The target is a bacterial SAM-dependent methyltransferase.

Target sequence: MTQTRPSPWDPAAAPAEADRRLHAPAVARNRDAIRDTLRPLLPDSGLVLEIASGSGEHIVHFAQALPALTFRPSDPAREALASIAAWTAQAGATNVLPPLRIDAADPVWPATLPPGETPAAILCINMIHIAPWAATQGLFRGAGALLPAGAQLILYGPFRRPGRPLEPGNAAFDESLRERDPAWGLRDLGEVKALAVAAGFGAPEVIEMPANNLTVVFGKQAGR

Starting nanobody, numbered sequentially along the chain: QVQLVESGGGLVQSGDSLRLSCTASGRLLSDFLLGWYRQAPGKRRELVADIRFFGKKNYADSVKGRFTISRDNTKDTVYLQMNSLKPEDTAVYYCNALDIETSEAYWGKGTQVTVSS

The two are predicted to dock like this:
């Protein structure tokens, strides 16, 4: 008669098999600010595709807060796909679909989506400065092909802005990124805007976030 | 708020092995892009090895096959196993952590590695 069960809200008590969940403590630092910013930006219902979901901690957090939306996570890394699935299962998040293996630098990545799956929005958090420029090019080209008019591509992370000096902390960080990989680095928002226009998006809305990050919102234009 | 402390350097002979350790205080290393750099006297600082997201590892051409980067998140420690050391590997070795969320770079004070003939 004395059965002790873990609390349903205590995820640390859950798994009986090898735990594949990856932990990114930075998610805890920014997930609420990003969620609150996304809520008025995202549609009331529909599918949200996330590019470069990483551990999956962001998308599960968003899915719990926005139960009327359906979320499709994705990442190029097999370890990330396993982590996303594990976090989804542990949270009991019925509005998170199985993750897709997507590399945004692959020019045909939109073909990875199931036939007929059309996102109402696309999210990309902290990818474009720690990936080759080809990933940013592919992100916009694929988002432009997938998103209907009025739908949004939403980016979050640090950027260079035209006519503004880069903050000293961001400058040191950018230097360290390029030392690790010459294809990496903070992206100039003017160059990103040029890709967006070429892919059928309008001028971005820029929302200031904590820690010198931006949420940058691109709306898909009618007619292409 | 994050301090990185390297250890394990020293004087060794050519062909020997050393293992460098870097420990963090203040925050967990799981959230950082972790790397090892080195700087020989009169030379520019150079990347030796890094761990990218989800354990993906990258190495400078000069150390591939000889050096291995790894980490143990339960101890907040990143390692550099250096095998088949050469006099050209003589340098101060630095631990580096990049905080993706705050866009900040953290550096240790360095540990000297000297490889004699």
């Amino acid at each position: 008669m004395t059965q002790t069960r873990p609390s349903p809200w205590d995820p640390a008590a859950a798994p009986a098999e090898a735990d594949r969940r990856l932990h990114a403590p930075a998610v805890a630092r920014n997930r609420d600010a990003i969620r609150d910013t996304l809520r008025p930006l995202l549609p009331d219902s529909g599918l949200v595709l996330e590019i470069a979901s990483g551990s999956g901690e962001h998308i599960v957090h968003f899915a719990q807060a926005l139960p009327a939306l359906t979320f499709r996570p994705s990442d190029p890394a097999r370890e990330a796909l396993a982590s996303i699935a594990a976090w989804t299962a542990q949270a009991g998040a019925t509005n998170v679909l199985p993750p897709l293996r997507i590399d945004a630098a692959d020019p045909v990545w939109p073909a990875t989506l199931p036939p007929g799956e059309t996102p109402a929005a696309i999210l990309c958090i902290n990818m474009i400065h720690i990936a080759p420029w080809a990933a940013t090019q592919g992100l916009f080209r694929g988002a432009g092909a997938l998103l209907p008019a009025g739908a949004q591509l939403i980016l979050y992370g640090p950027f260079r802005r035209p006519g503004r000096p880069l903050e000293p902390g961001n400058a040191a960080f950018d230097e360290s990124l390029r030392e690790r990989d010459p294809a990496w680095g903070l992206r100039d928002l003017g160059e990103v805007k040029a890709l967006a226009v070429a892919a059928g998006f309008g001028a971005p809305e820029v929302i200031e976030m904590p820690a010198n990050n931006l949420t940058v919102v691109f709306g898909k234009q009618a007619g292409r | 708020q994050v301090q990185l402390v390297e250890s394990g350097g020293g004087l060794v002979q050519s062909g020997d092995s050393l293992r460098l350790s870097c420990t963090a205080s203040g925050r967990l290393l799981s959230d950082f892009l972790l790397g090892w750099y080195r700087q020989a006297p009169g030379k520019r600082r150079e990347l030796v090895a890094d761990i990218r997201f989800f354990g993906k590892k990258n190495y400078a051409d000069s150390v591939k096959g000889r050096f291995t980067i790894s980490r143990d998140n339960t101890k907040d420690t990143v390692y550099l196993q250096m095998n088949s050391l050469k006099p050209e590997d003589t340098a101060v070795y630095y631990c580096n952590a990049l905080d993706i969320e705050t866009s900040e770079a953290y550096w240790g004070k360095g540990t000297q590695v000297t490889v004699s003939s």

Every structure and binding effect described here is a computational prediction rather than a measurement.

## Mutant 1: D31W and F54E

Compared with the starting design, D31W and F54E in the binder produce far looser predicted binding. Originally, D31 in CDR1 rests against target P25, and F54 in CDR2 lies against target L22, G54, A77 and A80. The mutant cannot be placed reliably. A carboxylate may suit that largely nonpolar patch poorly, or the tryptophan may be too bulky, but their effects cannot be separated. Neither is kept.

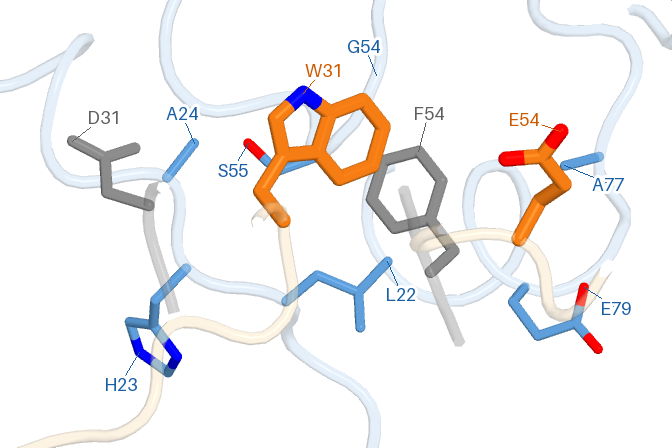
Binder edits F54E and D31W near target L22, A24, G54 and A77, with old side chains gray, new ones orange and target residues blue. In every panel, a dashed line is a polar contact in that particular model; the description keeps to bonds found in a majority of the models.

## Mutant 2: A105N

With A105N, the binder is predicted to grip the target worse. In CDR3, A105 only grazes target A172 and S176, whereas the asparagine hydrogen-bonds to S176. Although CDR1 gains some packing, binder L98 loses contact with target R180, and binder E101 loses its backbone hydrogen bond to target N213. These losses may outweigh the new bond, and alanine stays.

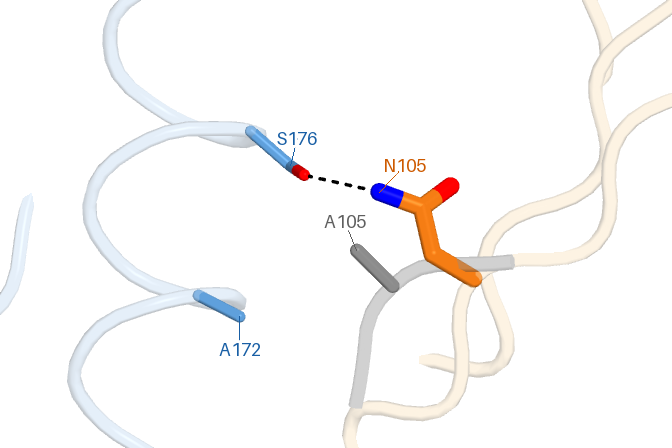
Binder edit A105N beside target A172 and S176.

## Mutant 3: D99N

With D99N introduced, the binder's predicted affinity rises. The CDR3 aspartate forms a salt bridge with target R29, while the neutral amide merely brushes target A26 and F173. Elsewhere, binder N96 gains a hydrogen bond to target S176, and binder E101 trades its bond to target Y156 for one to N126. Giving up the salt bridge may let the loop settle more favorably. This becomes the best design so far.

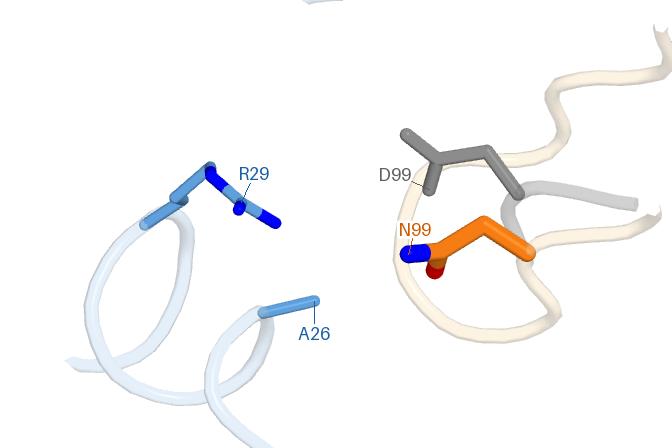
Binder edit D99N beside target A26 and R29.

## Mutant 4: R52G

Set against the best design so far, R52G is predicted to bind far worse. In CDR2, R52 hydrogen-bonds to the backbone of target R180 and pairs with the charge of D181. Glycine makes no lasting contact, and neighboring binder F53 comes away from target I130. The arginine therefore appears to anchor this loop, and it is retained.

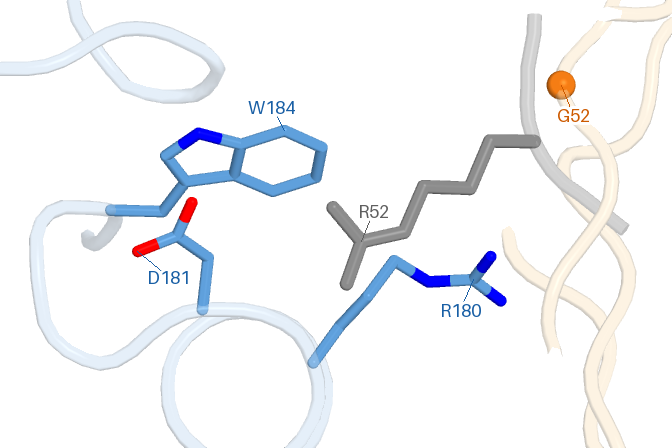
Binder edit R52G with target R180, D181 and W184.

## Mutant 5: D50S

Carrying D50S, the binder is expected to bind the target less readily. Serine still touches target R180 but cannot reproduce the aspartate's salt bridge. The binder shifts, gaining CDR1 contacts with target H23 while its framework residues Y37 and R45 lose target E179. The charge pair probably helps set the binding orientation, and the edit is dropped.

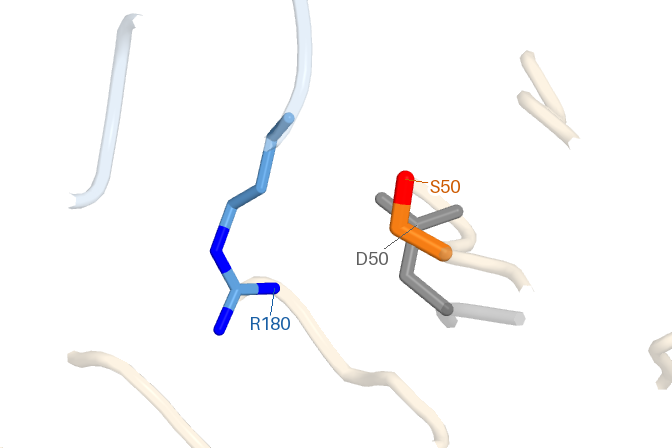
Binder edit D50S beside target R180.

## Mutant 6: S30I and L98I

When S30I and L98I are introduced into the best design so far, predicted binding is greatly weakened. Beforehand, binder S30 has no persistent target contact, while binder L98 sits against target F173, S176 and R180. No dependable arrangement emerges for the mutant, so this pair alone cannot show which edit does the harm. Both are discarded.

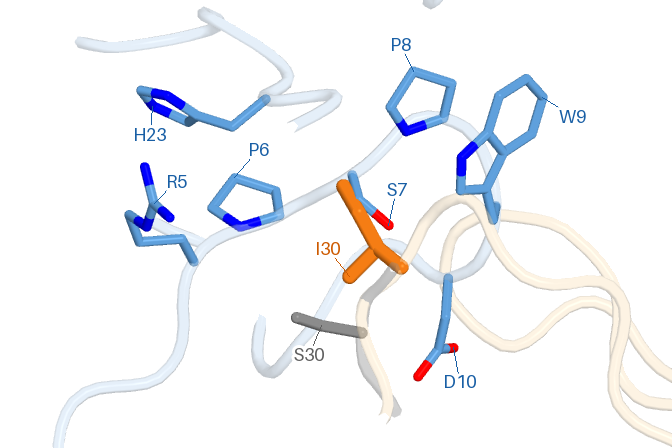
Binder edit S30I, laid onto the earlier design's pose, near target S7, P8, W9 and H23.

## Mutant 7: L33W

L33W in the binder produces predicted binding roughly equivalent to that of the best design so far. The tryptophan preserves this CDR1 position's backbone hydrogen bond to target R180 and adds packing against R180 and W184. However, binder L34, D50 and R52 each give up an interaction with target R180. Gains and losses seem to cancel, and leucine stays.

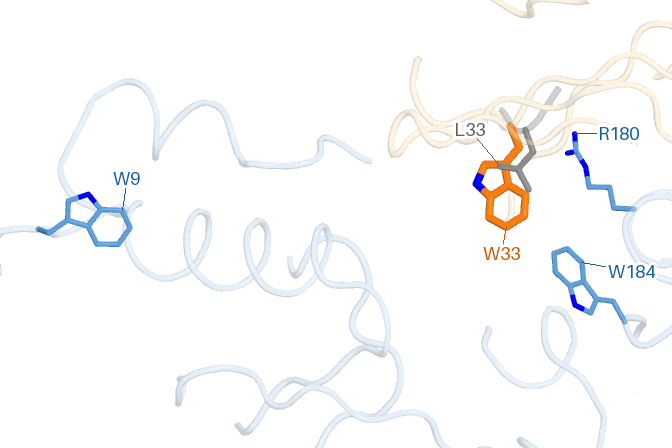
Binder edit L33W among target W9, R180 and W184.

## Mutant 8: F54Y

With F54Y, the binder is modelled to grip the target better. Tyrosine keeps the phenylalanine's contacts with target L22, A77, E79 and A80, and adds packing and a backbone-to-backbone hydrogen bond with target P8. That bond does not involve the hydroxyl, so the benefit may come from a subtly different seating of the ring and loop. The edit is carried forward with D99N.

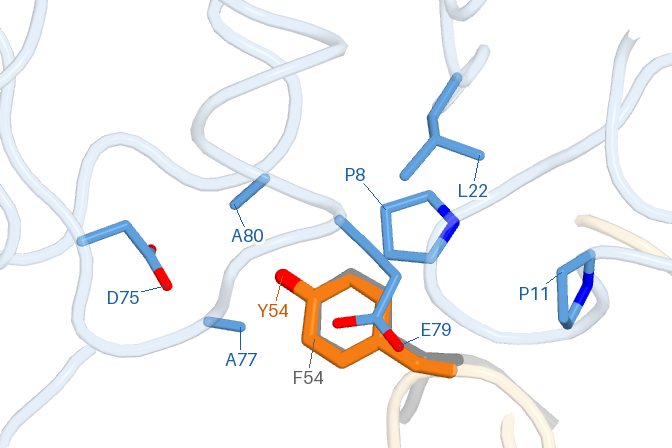
Binder edit F54Y with target P8, L22, A77, E79 and A80.

## Mutant 9: S30I

With S30I introduced alone, computed affinity falls sharply. In the best design so far, binder S30 touches target T4 and makes a backbone hydrogen bond to S7. The mutant has no trustworthy placement, perhaps because a larger, branched side chain crowds the target's N-terminal segment or distorts CDR1. Serine is retained.

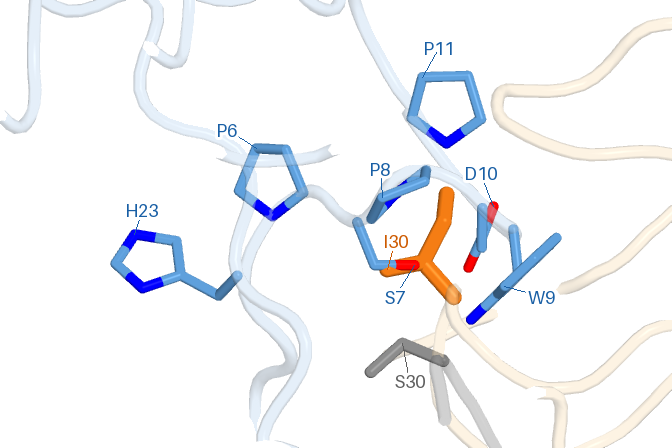
Binder edit S30I, overlaid on the earlier design's pose, beside target P6, S7, P8 and H23.

## Mutant 10: L98I

Relative to the best design so far, L98I alone gives far worse predicted binding. Leucine fits against target F173, S176 and R180, whereas the mutant yields no well-defined complex. Isoleucine is equally large and similarly hydrophobic, which suggests that branching next to the backbone is the difficulty. The edit is rejected, and each half of mutant 6 is now seen to be harmful separately.

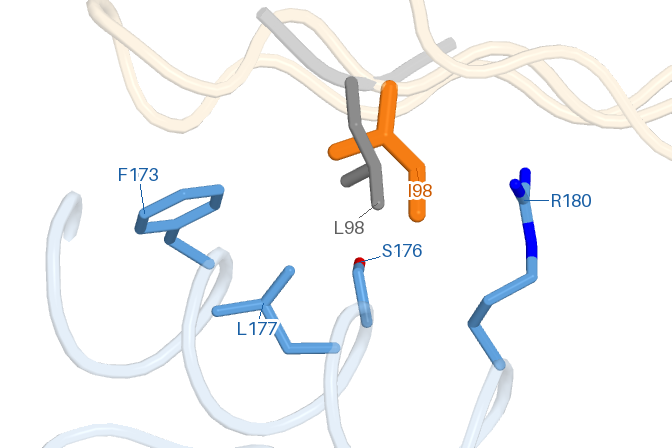
Binder edit L98I with target F173, S176, L177 and R180.

## Mutant 11: G55D and N99Q

Bearing G55D and N99Q, the binder is predicted to bind more readily. Binder G55 lightly touches target P8 and P11, and its replacement holds no stable contact. At binder position 99, the longer glutamine turns a glancing contact with target A26 into packing. Binder T102 also meets target R29, while binder L98 leaves target S176. The glutamine's reach is a plausible contributor, but neither edit is isolated. Both are carried forward.

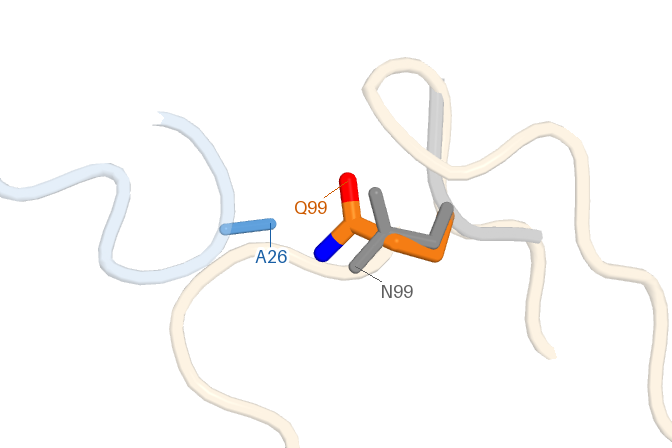
Binder edit N99Q beside target A26.

## Mutant 12: T102D

When T102D is introduced into the best design so far, predicted binding is essentially unchanged. Packing against target R29 gives way to a salt bridge, and binder D31 pairs with the same arginine. Meanwhile, binder D31, Q99 and E101 lose packing against target A24, A26 and V27, respectively. The added attraction apparently only offsets these losses, and threonine stays.

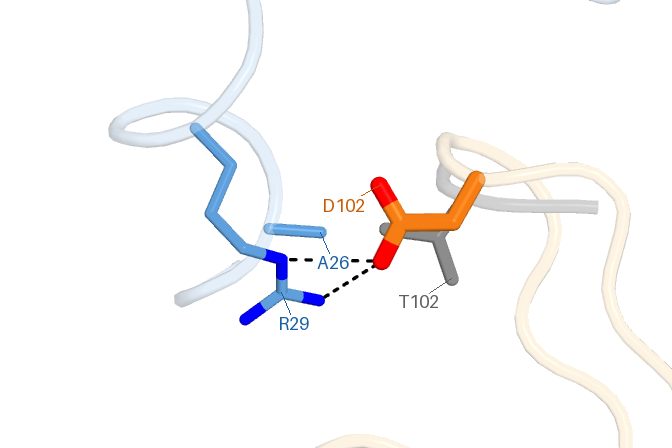
Binder edit T102D near target A26 and R29.

## Mutant 13: D50R

Compared with the best design so far, D50R produces far looser predicted binding. The aspartate lies against target R180 and balances its charge, whereas the mutant finds no reliable binding position. Arginine would bring both bulk and a repelling charge, which plausibly explains a heavier penalty than that of neutral serine. Aspartate is kept.

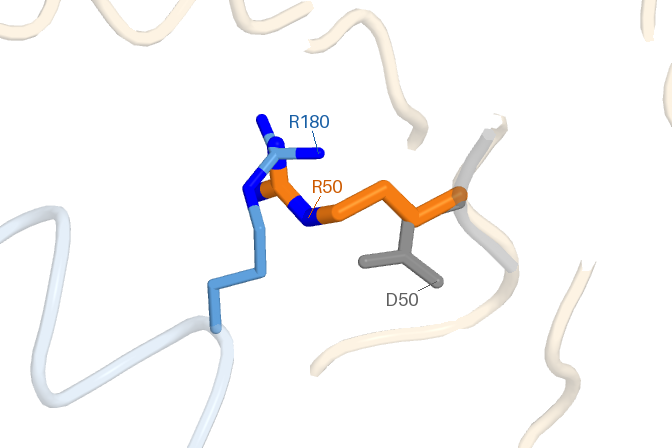
Binder edit D50R, laid onto the earlier design's pose, beside target R180.

## Mutant 14: L98T and I100W

With L98T and I100W, the binder is expected to grip the target far worse. Before the edits, binder L98 contacts target F173 and R180, and binder I100 contacts target N126, I130 and F173. The mutant's placement is uncertain. Threonine branches next to the backbone, as the unfavorable L98I does, and tryptophan may overfill its site, but the blame cannot be assigned. Neither edit is kept.

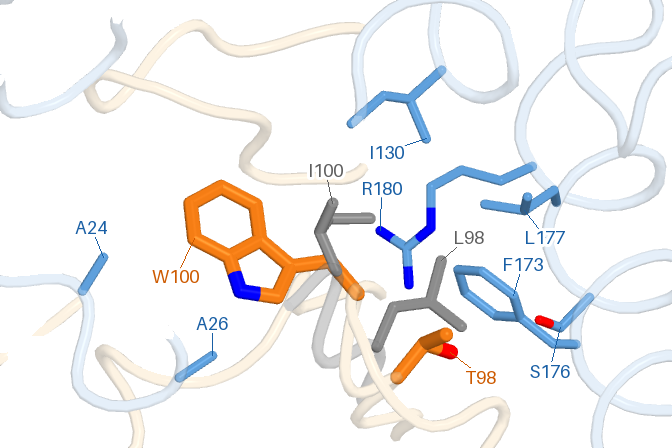
Binder edits I100W and L98T with target I130, F173, S176 and R180.

## Mutant 15: L28S and S103N

With L28S and S103N introduced, predicted affinity rises. Binder position 28 makes no sustained target contact as either residue. In CDR3, N103 keeps the serine's contact with target F173, reaches P158 and hydrogen-bonds to N213, although binder L47 loses its packing against target R180. The longer amide offers a likely explanation, but an indirect effect of L28S cannot be excluded. Both are kept.

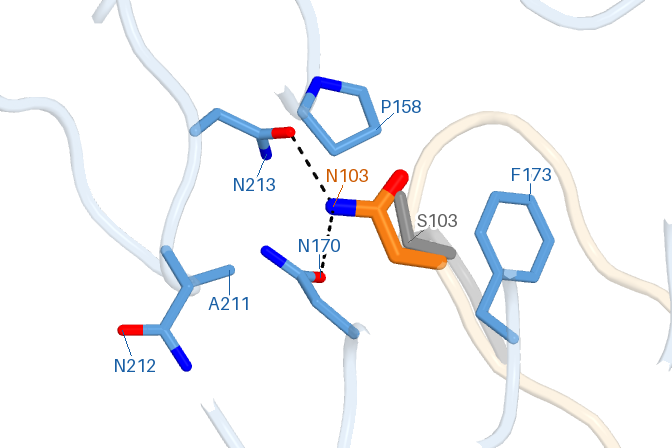
Binder edit S103N with target P158, F173 and N213.

## What the target favors

Mutant 15 is the best design overall, with far better predicted binding than the start and a confidently modelled interface. It carries L28S, F54Y, G55D, D99Q (by way of asparagine) and S103N.

Final sequence: QVQLVESGGGLVQSGDSLRLSCTASGRSLSDFLLGWYRQAPGKRRELVADIRFYDKKNYADSVKGRFTISRDNTKDTVYLQMNSLKPEDTAVYYCNALQIETNEAYWGKGTQVTVSS

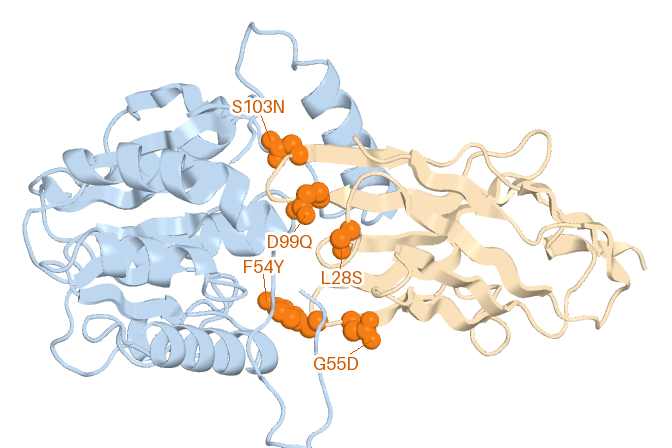
The final complex, with the target pale blue, the binder pale orange and side chains that differ from the start as orange spheres.

The predictions favor a binder that complements the charged target stretch of E179, R180 and D181. This calls for an acidic side chain at binder position 50 and arginine at 52, supported by backbone hydrogen bonds from binder L33 and L34 and framework contacts from Y37 and R45. Around target F173 and I130, they favor closely fitted aliphatic packing, with leucine at binder position 98 and, less certainly, isoleucine at 100.

They also favor an aromatic ring at binder position 54, preferably tyrosine, and a small serine at 30. Neutral amides suit binder positions 99 and 103, although Q99 and N103 each arrive with a second edit.

The edits to avoid are those that remove the charge at binder position 50 or 52, reverse it at 50, or branch next to the backbone at 30 or 98. An added hydrogen bond, salt bridge or large ring, as in A105N, T102D and L33W, need not improve predicted binding when neighboring contacts are lost in exchange.